# A nanobody against XisI, residue by residue

The target was XisI, a bacterial protein. Its binding site combined a helical surface, where acidic and hydrophobic side chains lay close together, with neighboring loops and strands. All structures and binding effects described here were computed, so measurements in the laboratory could turn out differently.

Target sequence: MDKITEYKTIVSALVTEIAEMTPADEQAETQLIIDNERGHYLLFSVGWQQNRREYLPFVHIDIQPNGRVYIQHDGTDLKIALLLVEKGIPKQDIVLAFQAPHRRHLIGEFAVA

Starting nanobody: QLQLVESGGGLVQPGGSLRLSCEASGKILSLNAVYWYRQAPGKQRELVAFITRGGTGTYADSVKGRFTISRDNAKNTVYLQMNSLRPEDTAIYYCAKLLKVQGTLTGYWGKGTPVTVSS

Computed backbone of the complex, before any changes:
């Protein structure tokens, strides 16, 4: 299995597991959106909290053709980057994309681009 | 679908002990902490203890020194050992696997196991 296919398998399994931990209720549901061909992995909360619209992505991960995994958003308390490392994606292949590019050097050994 | 099953509740005299278990059915999910909450009649649900993925236990002041939380990852089970029980410990005890999303806790709650401490 090549590196990109392996990373897609790891990320797909992770976002599926996160979706399973965010059960639907009367107000909102978690929608899991996977585009394996283009490497996009998203979780949305969709619904209504009384009179307030619940509509937001809370996880967004991209796998780009350069073989790196971009964490565009982590709205959880899980520390998704560290979970990906535990599952076998090296830090040098993970980009904390929610940080501006010039700040990525400040957060350790993760990739900057 | 993930389900949490509590067991080990019952009637016990003051000073006694009970061990509660929380077993997750289905897939093993180790992404978040496991929490024990309790709710006495007419009161709000309150945190009792929680255990992190790494096995660190944290306790409410009211139970510190008397209760111990632990996990057995091979059995996908979290335990709450309750010693030196008092009448004020009487409540329905719930386990939960919770995830904080945008500042809000969400996840799965068990149906609860009743504990009565009474002579």

Numbering runs sequentially along each chain, with no antibody scheme applied. All three of the nanobody's binding loops (CDRs) touched the target at the start. CDR1 lay against the helix carrying target L14, E17, E20 and M21, and CDR2 reached target E86. CDR3 met target T22, P23, L56, F58 and the stretch from H73 to L78. Each mutant was made by changing the incumbent, meaning the best nanobody up to that point.

## The hydrophobic contacts of CDR1 and CDR3

The combination of L31R, L99N and Q102S was expected to reduce affinity greatly, and the starting design stayed. In CDR1, L31 had nestled among target L14, E17, I18, M21 and L83. In CDR3, L99 had rested on target T76 and L78, while Q102 touched target L56 and hydrogen-bonded to H73 and G75. The mutant could not be placed reliably on the target. Putting charged or polar groups where two leucines had packed was a plausible cause, but the three changes could not be judged separately.

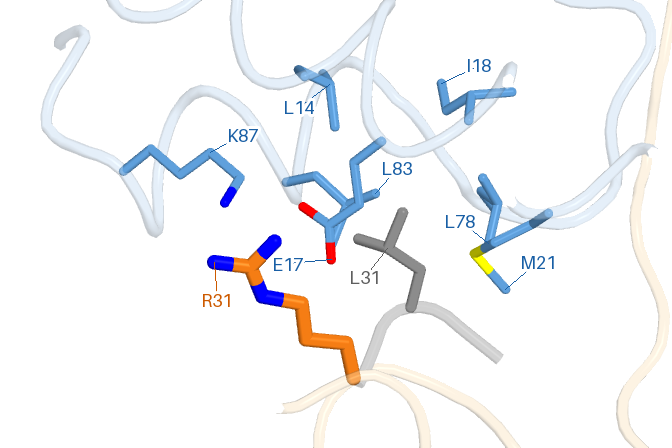
L31R is laid onto the incumbent's pose near target L14, I18, M21 and L83, with the old side chain gray, the new one orange and target residues blue. Dashes in these pictures mark polar contacts in a single prediction; only those that persist from model to model count as bonds in the text.

G107Y was also expected to weaken binding severely and was discarded. This CDR3 glycine had only grazed target M21 and P23, and with tyrosine no dependable complex emerged. A residue with so little contact can still matter: glycine may have let the loop pass where a ring would not fit.

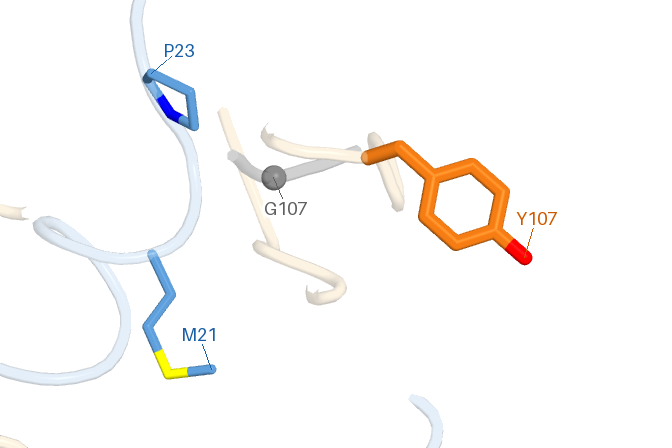
G107Y is laid onto the incumbent's pose beside target M21 and P23.

For V101L, the prediction was reduced affinity, so valine remained. It had packed from CDR3 against target F58, whereas the leucine mutant's binding position was uncertain. Both residues are hydrophobic, which suggested a problem of shape, since leucine branches one carbon farther from the backbone.

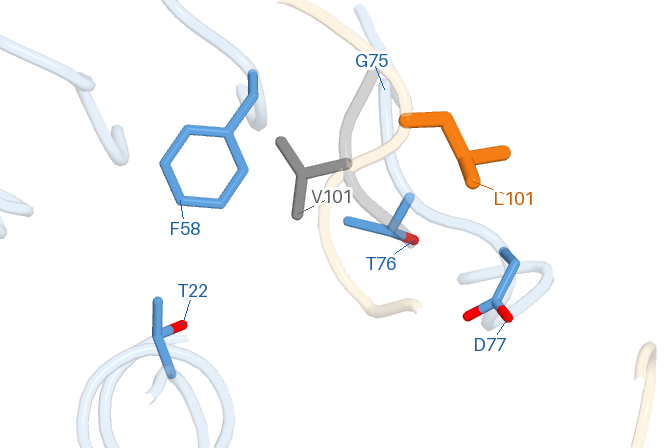
V101L is shown with target T22, F58 and G75 to D77.

## The CDR2 salt bridge and the CDR3 flank

Together, A33G, R53K and Y108I were expected to enhance affinity, and this mutant became the incumbent. Position 33 in CDR1 had no persistent target contact before or after, and K53 in CDR2 kept arginine's salt bridge to target E86. In CDR3, Y108 had hydrogen-bonded to the backbone of target E20 and packed against M21 and P23, but I108 only brushed E20 and M21.

Elsewhere, binder L2 gained a backbone hydrogen bond to target E20 and packing against E20 and M21, while binder L31 lost target E17 and I18. The smaller residue at 108 may have let the nanobody's N-terminus approach, though this mutant alone could not assign the gain to any one change.

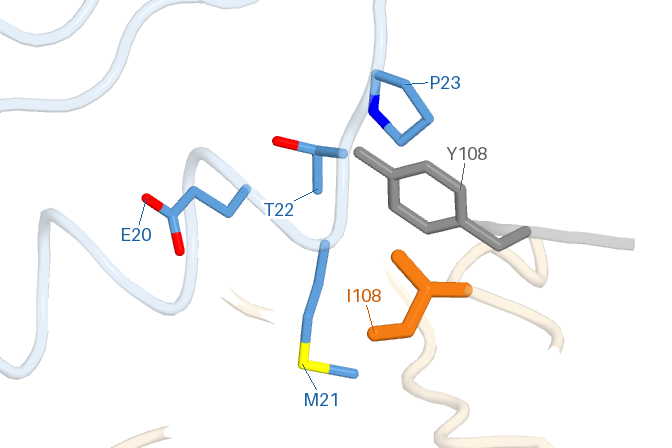
Y108I is shown against target E20, M21, T22 and P23.

V101I left predicted affinity about the same and was not adopted. Isoleucine sat against target F58 as valine had. Both branch at the beta carbon, which may explain why isoleucine was tolerated where leucine had not been.

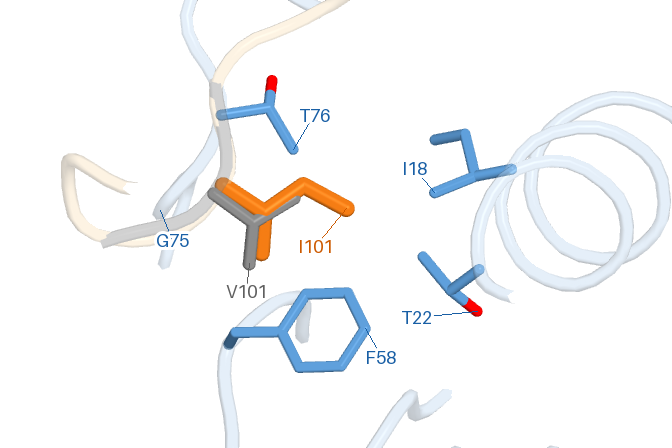
V101I is shown with target I18, T22, F58, G75 and T76.

With G107M, a large loss of affinity was expected, and the incumbent stood. G107 by now shared a main-chain hydrogen bond with target M21, and the methionine mutant had no convincing bound arrangement. That a flexible side chain fared as poorly as tyrosine suggested that the close approach of the backbones depended on glycine.

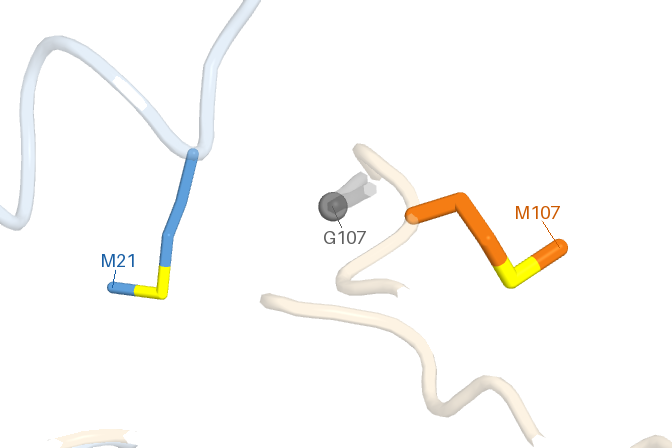
G107M is shown next to target M21.

K27Y, I28N and G107V, made together, were expected to reduce affinity sharply and were set aside. In the incumbent's CDR1, K27 and I28 both made backbone hydrogen bonds to target E17, and I28 packed against target A13, L14, E17 and K87. The mutant's placement was too uncertain to read. Losing G107 beside target M21 might have been enough, so little could be concluded about the CDR1 changes.

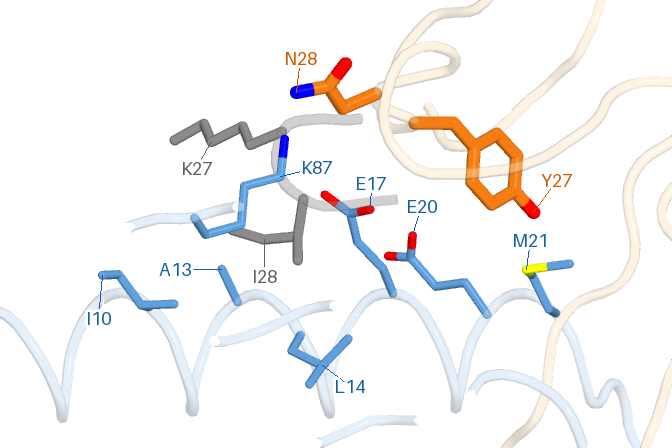
I28N and K27Y are laid onto the incumbent's pose near target A13, L14, E17, E20 and K87.

## CDR3 between target M21 and D77

K100R was expected to make little difference to affinity, and lysine was retained. Arginine reproduced its backbone hydrogen bonds and packing with target D77. Either residue offered a long, positively charged side chain beside that aspartate.

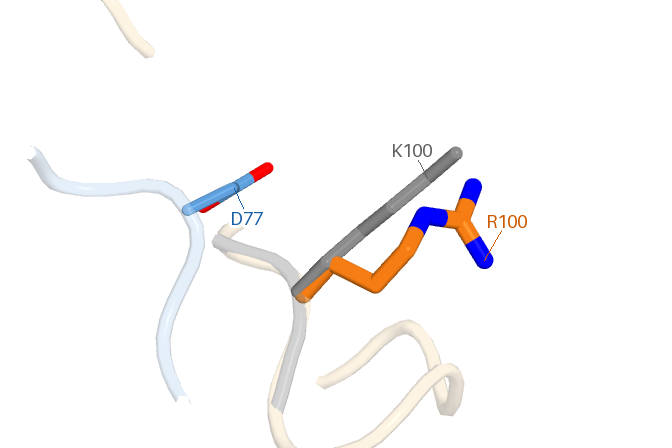
K100R is shown beside target D77.

The mutant carrying L99I, Q102G and G107T was predicted to bind far more weakly and was dropped. L99 had packed against target M21 and L78. Q102 had lain on target L56 and F58, with its backbone bonded to that of G75. No reliable complex was obtained. Because this mutant also lacked G107, the cost of reshaping position 99 or removing the side chain at 102 remained unknown.

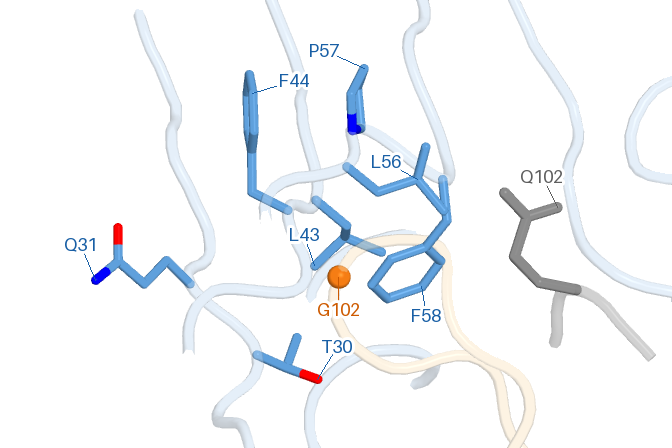
Q102G is laid onto the incumbent's pose near target residues including L56, P57 and F58.

K97W was expected to reduce affinity greatly and was not kept. Lysine had packed against target M21, and tryptophan reached both M21 and L78. Binder L31, N32 and L99 gained contacts too. However, binder L2 and K27 lost their backbone hydrogen bonds to target E20 and E17, respectively, and binder I28 left target A13. The bulky ring may have pushed these parts away from the helix, at a cost the added packing did not repay.

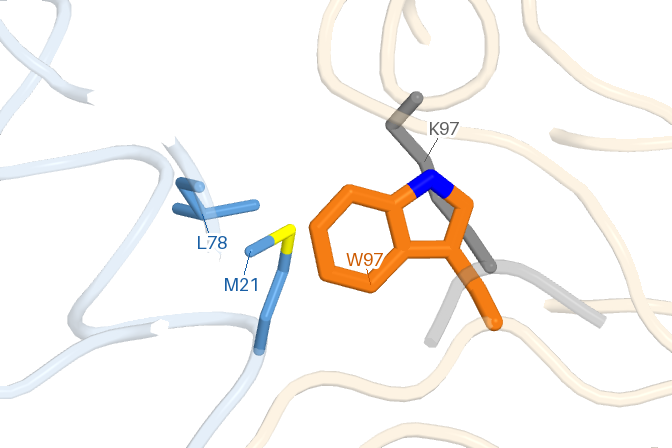
K97W is shown with target M21 and L78.

For K100L, predicted affinity fell steeply, leaving the incumbent in place. Lysine had been anchored to target D77, but the leucine mutant found no well-defined position. Leucine could in principle make the same backbone hydrogen bonds, so this result, alongside the tolerated arginine, pointed to a need for positive charge or a long, slender side chain.

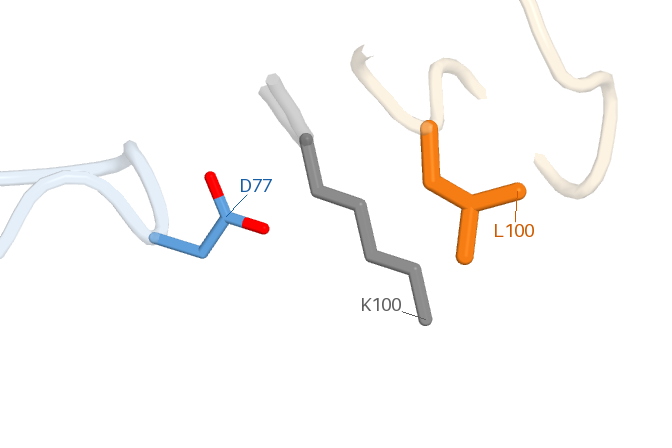
K100L is laid onto the incumbent's pose beside target D77.

## CDR1 along the target helix

I28Q was expected to enhance affinity and was carried forward. Isoleucine had packed against target A13, L14, E17 and K87. With glutamine the nanobody shifted, and Q28 hydrogen-bonded to target E20 and the backbone of E17 while packing against E17 and M21.

Binder L31 gained target E17 and M21, and binder N32 gained target L78, although binder L2, K27 and L29 each lost a backbone hydrogen bond. An amide that can donate hydrogen bonds probably suited this acidic stretch, but the repositioning may have contributed as well.

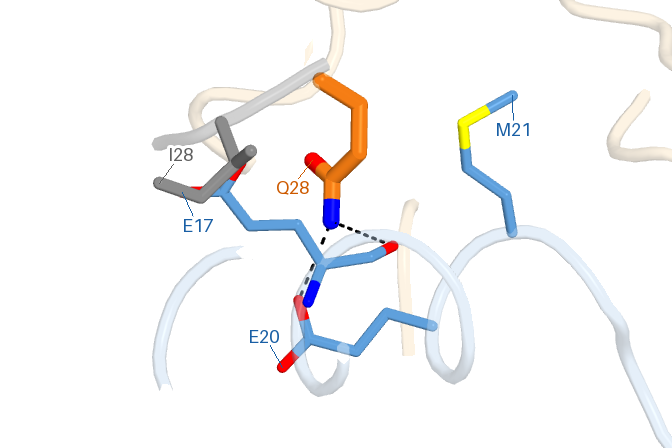
I28Q is shown with target E17, E20 and M21, with the earlier binder laid onto the new pose.

V34A raised predicted affinity, giving a new incumbent. Neither residue made lasting contact with the target, and the only difference at the interface was that binder L31 no longer packed against target M21. The contacts did not explain the gain, although a smaller side chain might have altered how CDR1 settled.

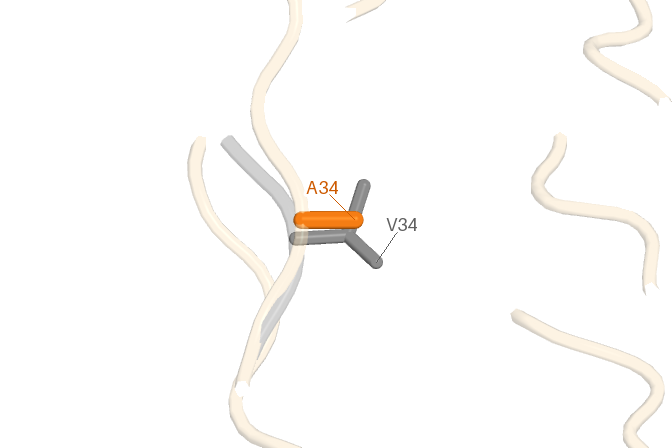
V34A is shown with no target residue close enough to be drawn.

A large reduction in affinity was expected from N32F, so asparagine stayed. It had touched target L78, and phenylalanine added M21. Binder K27 gained a salt bridge to target E20, and binder L31 reached target K87. Meanwhile, binder L2 lost a main-chain hydrogen bond with target E20, and binder Q28 lost its hold on target E17. As with K97W, an aromatic ring near target M21 and L78 seemed to disturb hydrogen bonds along the helix.

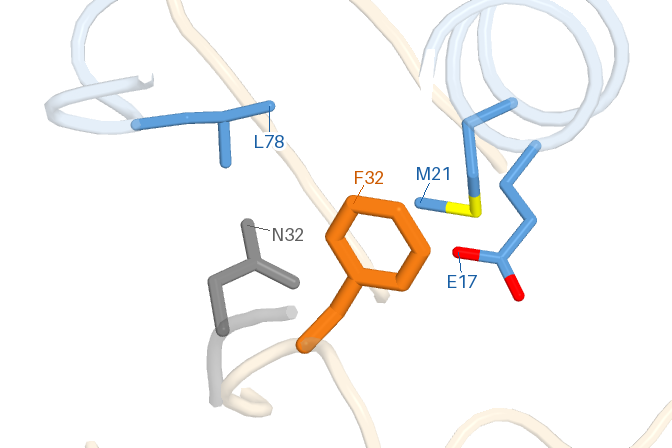
N32F is shown with target E17, M21 and L78.

## The polar side chains of CDR3 and CDR2

K97F was expected to reduce affinity severely and was rejected. Lysine had rested on target M21, and the phenylalanine mutant could not be positioned with confidence. Both aromatic replacements had now fared badly, suggesting that this position needed lysine's flexibility, its charge, or both.

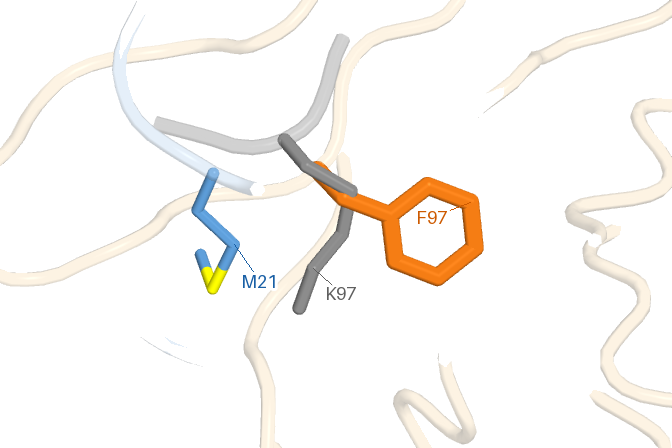
K97F is laid onto the incumbent's pose next to target M21.

Q102L lowered predicted affinity, and glutamine was kept. Leucine preserved the packing against target L56 and F58 and the main-chain hydrogen bond with G75, so the contacts gave no reason for the loss. The amide may have better suited a partly polar setting near target H73.

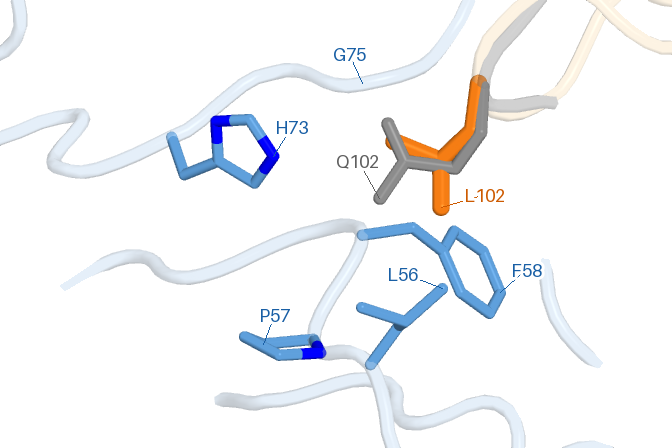
Q102L is shown with target L56, P57, F58, H73 and G75.

K53R, which restored the starting residue, was expected to reduce affinity greatly, and the incumbent held. Both side chains formed the salt bridge to target E86. With arginine, binder L31 gained target I18 and M21, but binder Q28 lost its hydrogen bond to the backbone of target E17. The larger charged group may have nudged the nanobody into a less favorable position. This comparison isolated a preference for lysine, at least in this background.

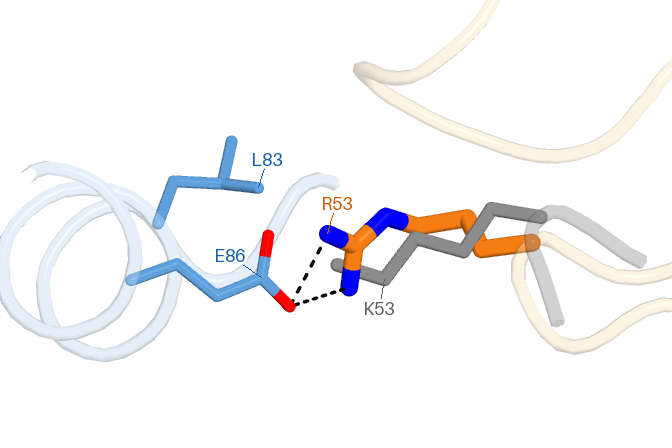
K53R is shown with target L83 and E86.

## The whole interface

The best design was the incumbent established by V34A, carrying I28Q, A33G, V34A, R53K and Y108I. It was expected to have far higher affinity than the start, and its interface was predicted with confidence.

Final nanobody: QLQLVESGGGLVQPGGSLRLSCEASGKQLSLNGAYWYRQAPGKQRELVAFITKGGTGTYADSVKGRFTISRDNAKNTVYLQMNSLRPEDTAIYYCAKLLKVQGTLTGIWGKGTPVTVSS

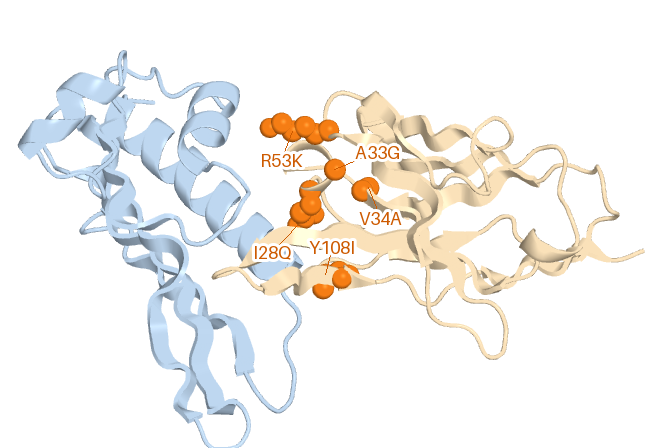
The final complex is shown with the target pale blue, the binder pale orange and the side chains that differ from the start as orange spheres.

Along the target's E17 to T22 stretch, the predictions favored hydrogen bonds, supplied by glutamine at binder position 28 and by the N-terminal Q1 and L2. Nearby, binder L31 provided hydrophobic packing against target L14 and L83, and the compact N32 met target L78. Lysine was preferred to arginine at binder position 53, opposite target E86, and alanine to valine at 34.

In CDR3, the predictions favored lysine at 97 against target M21, a long positive side chain at 100 beside target D77, a beta-branched hydrophobic residue at 101 on target F58, glutamine over leucine at 102, and glycine at 107. Binder L99 and I108 completed the packing around target M21, though neither was tested alone.

The changes to avoid, by these predictions, were aromatic rings at binder positions 32 and 97, leucine at 100 or 101, and an added side chain at 107. Extra packing did not raise expected affinity when it came from bulkier residues that cost hydrogen bonds to the target helix.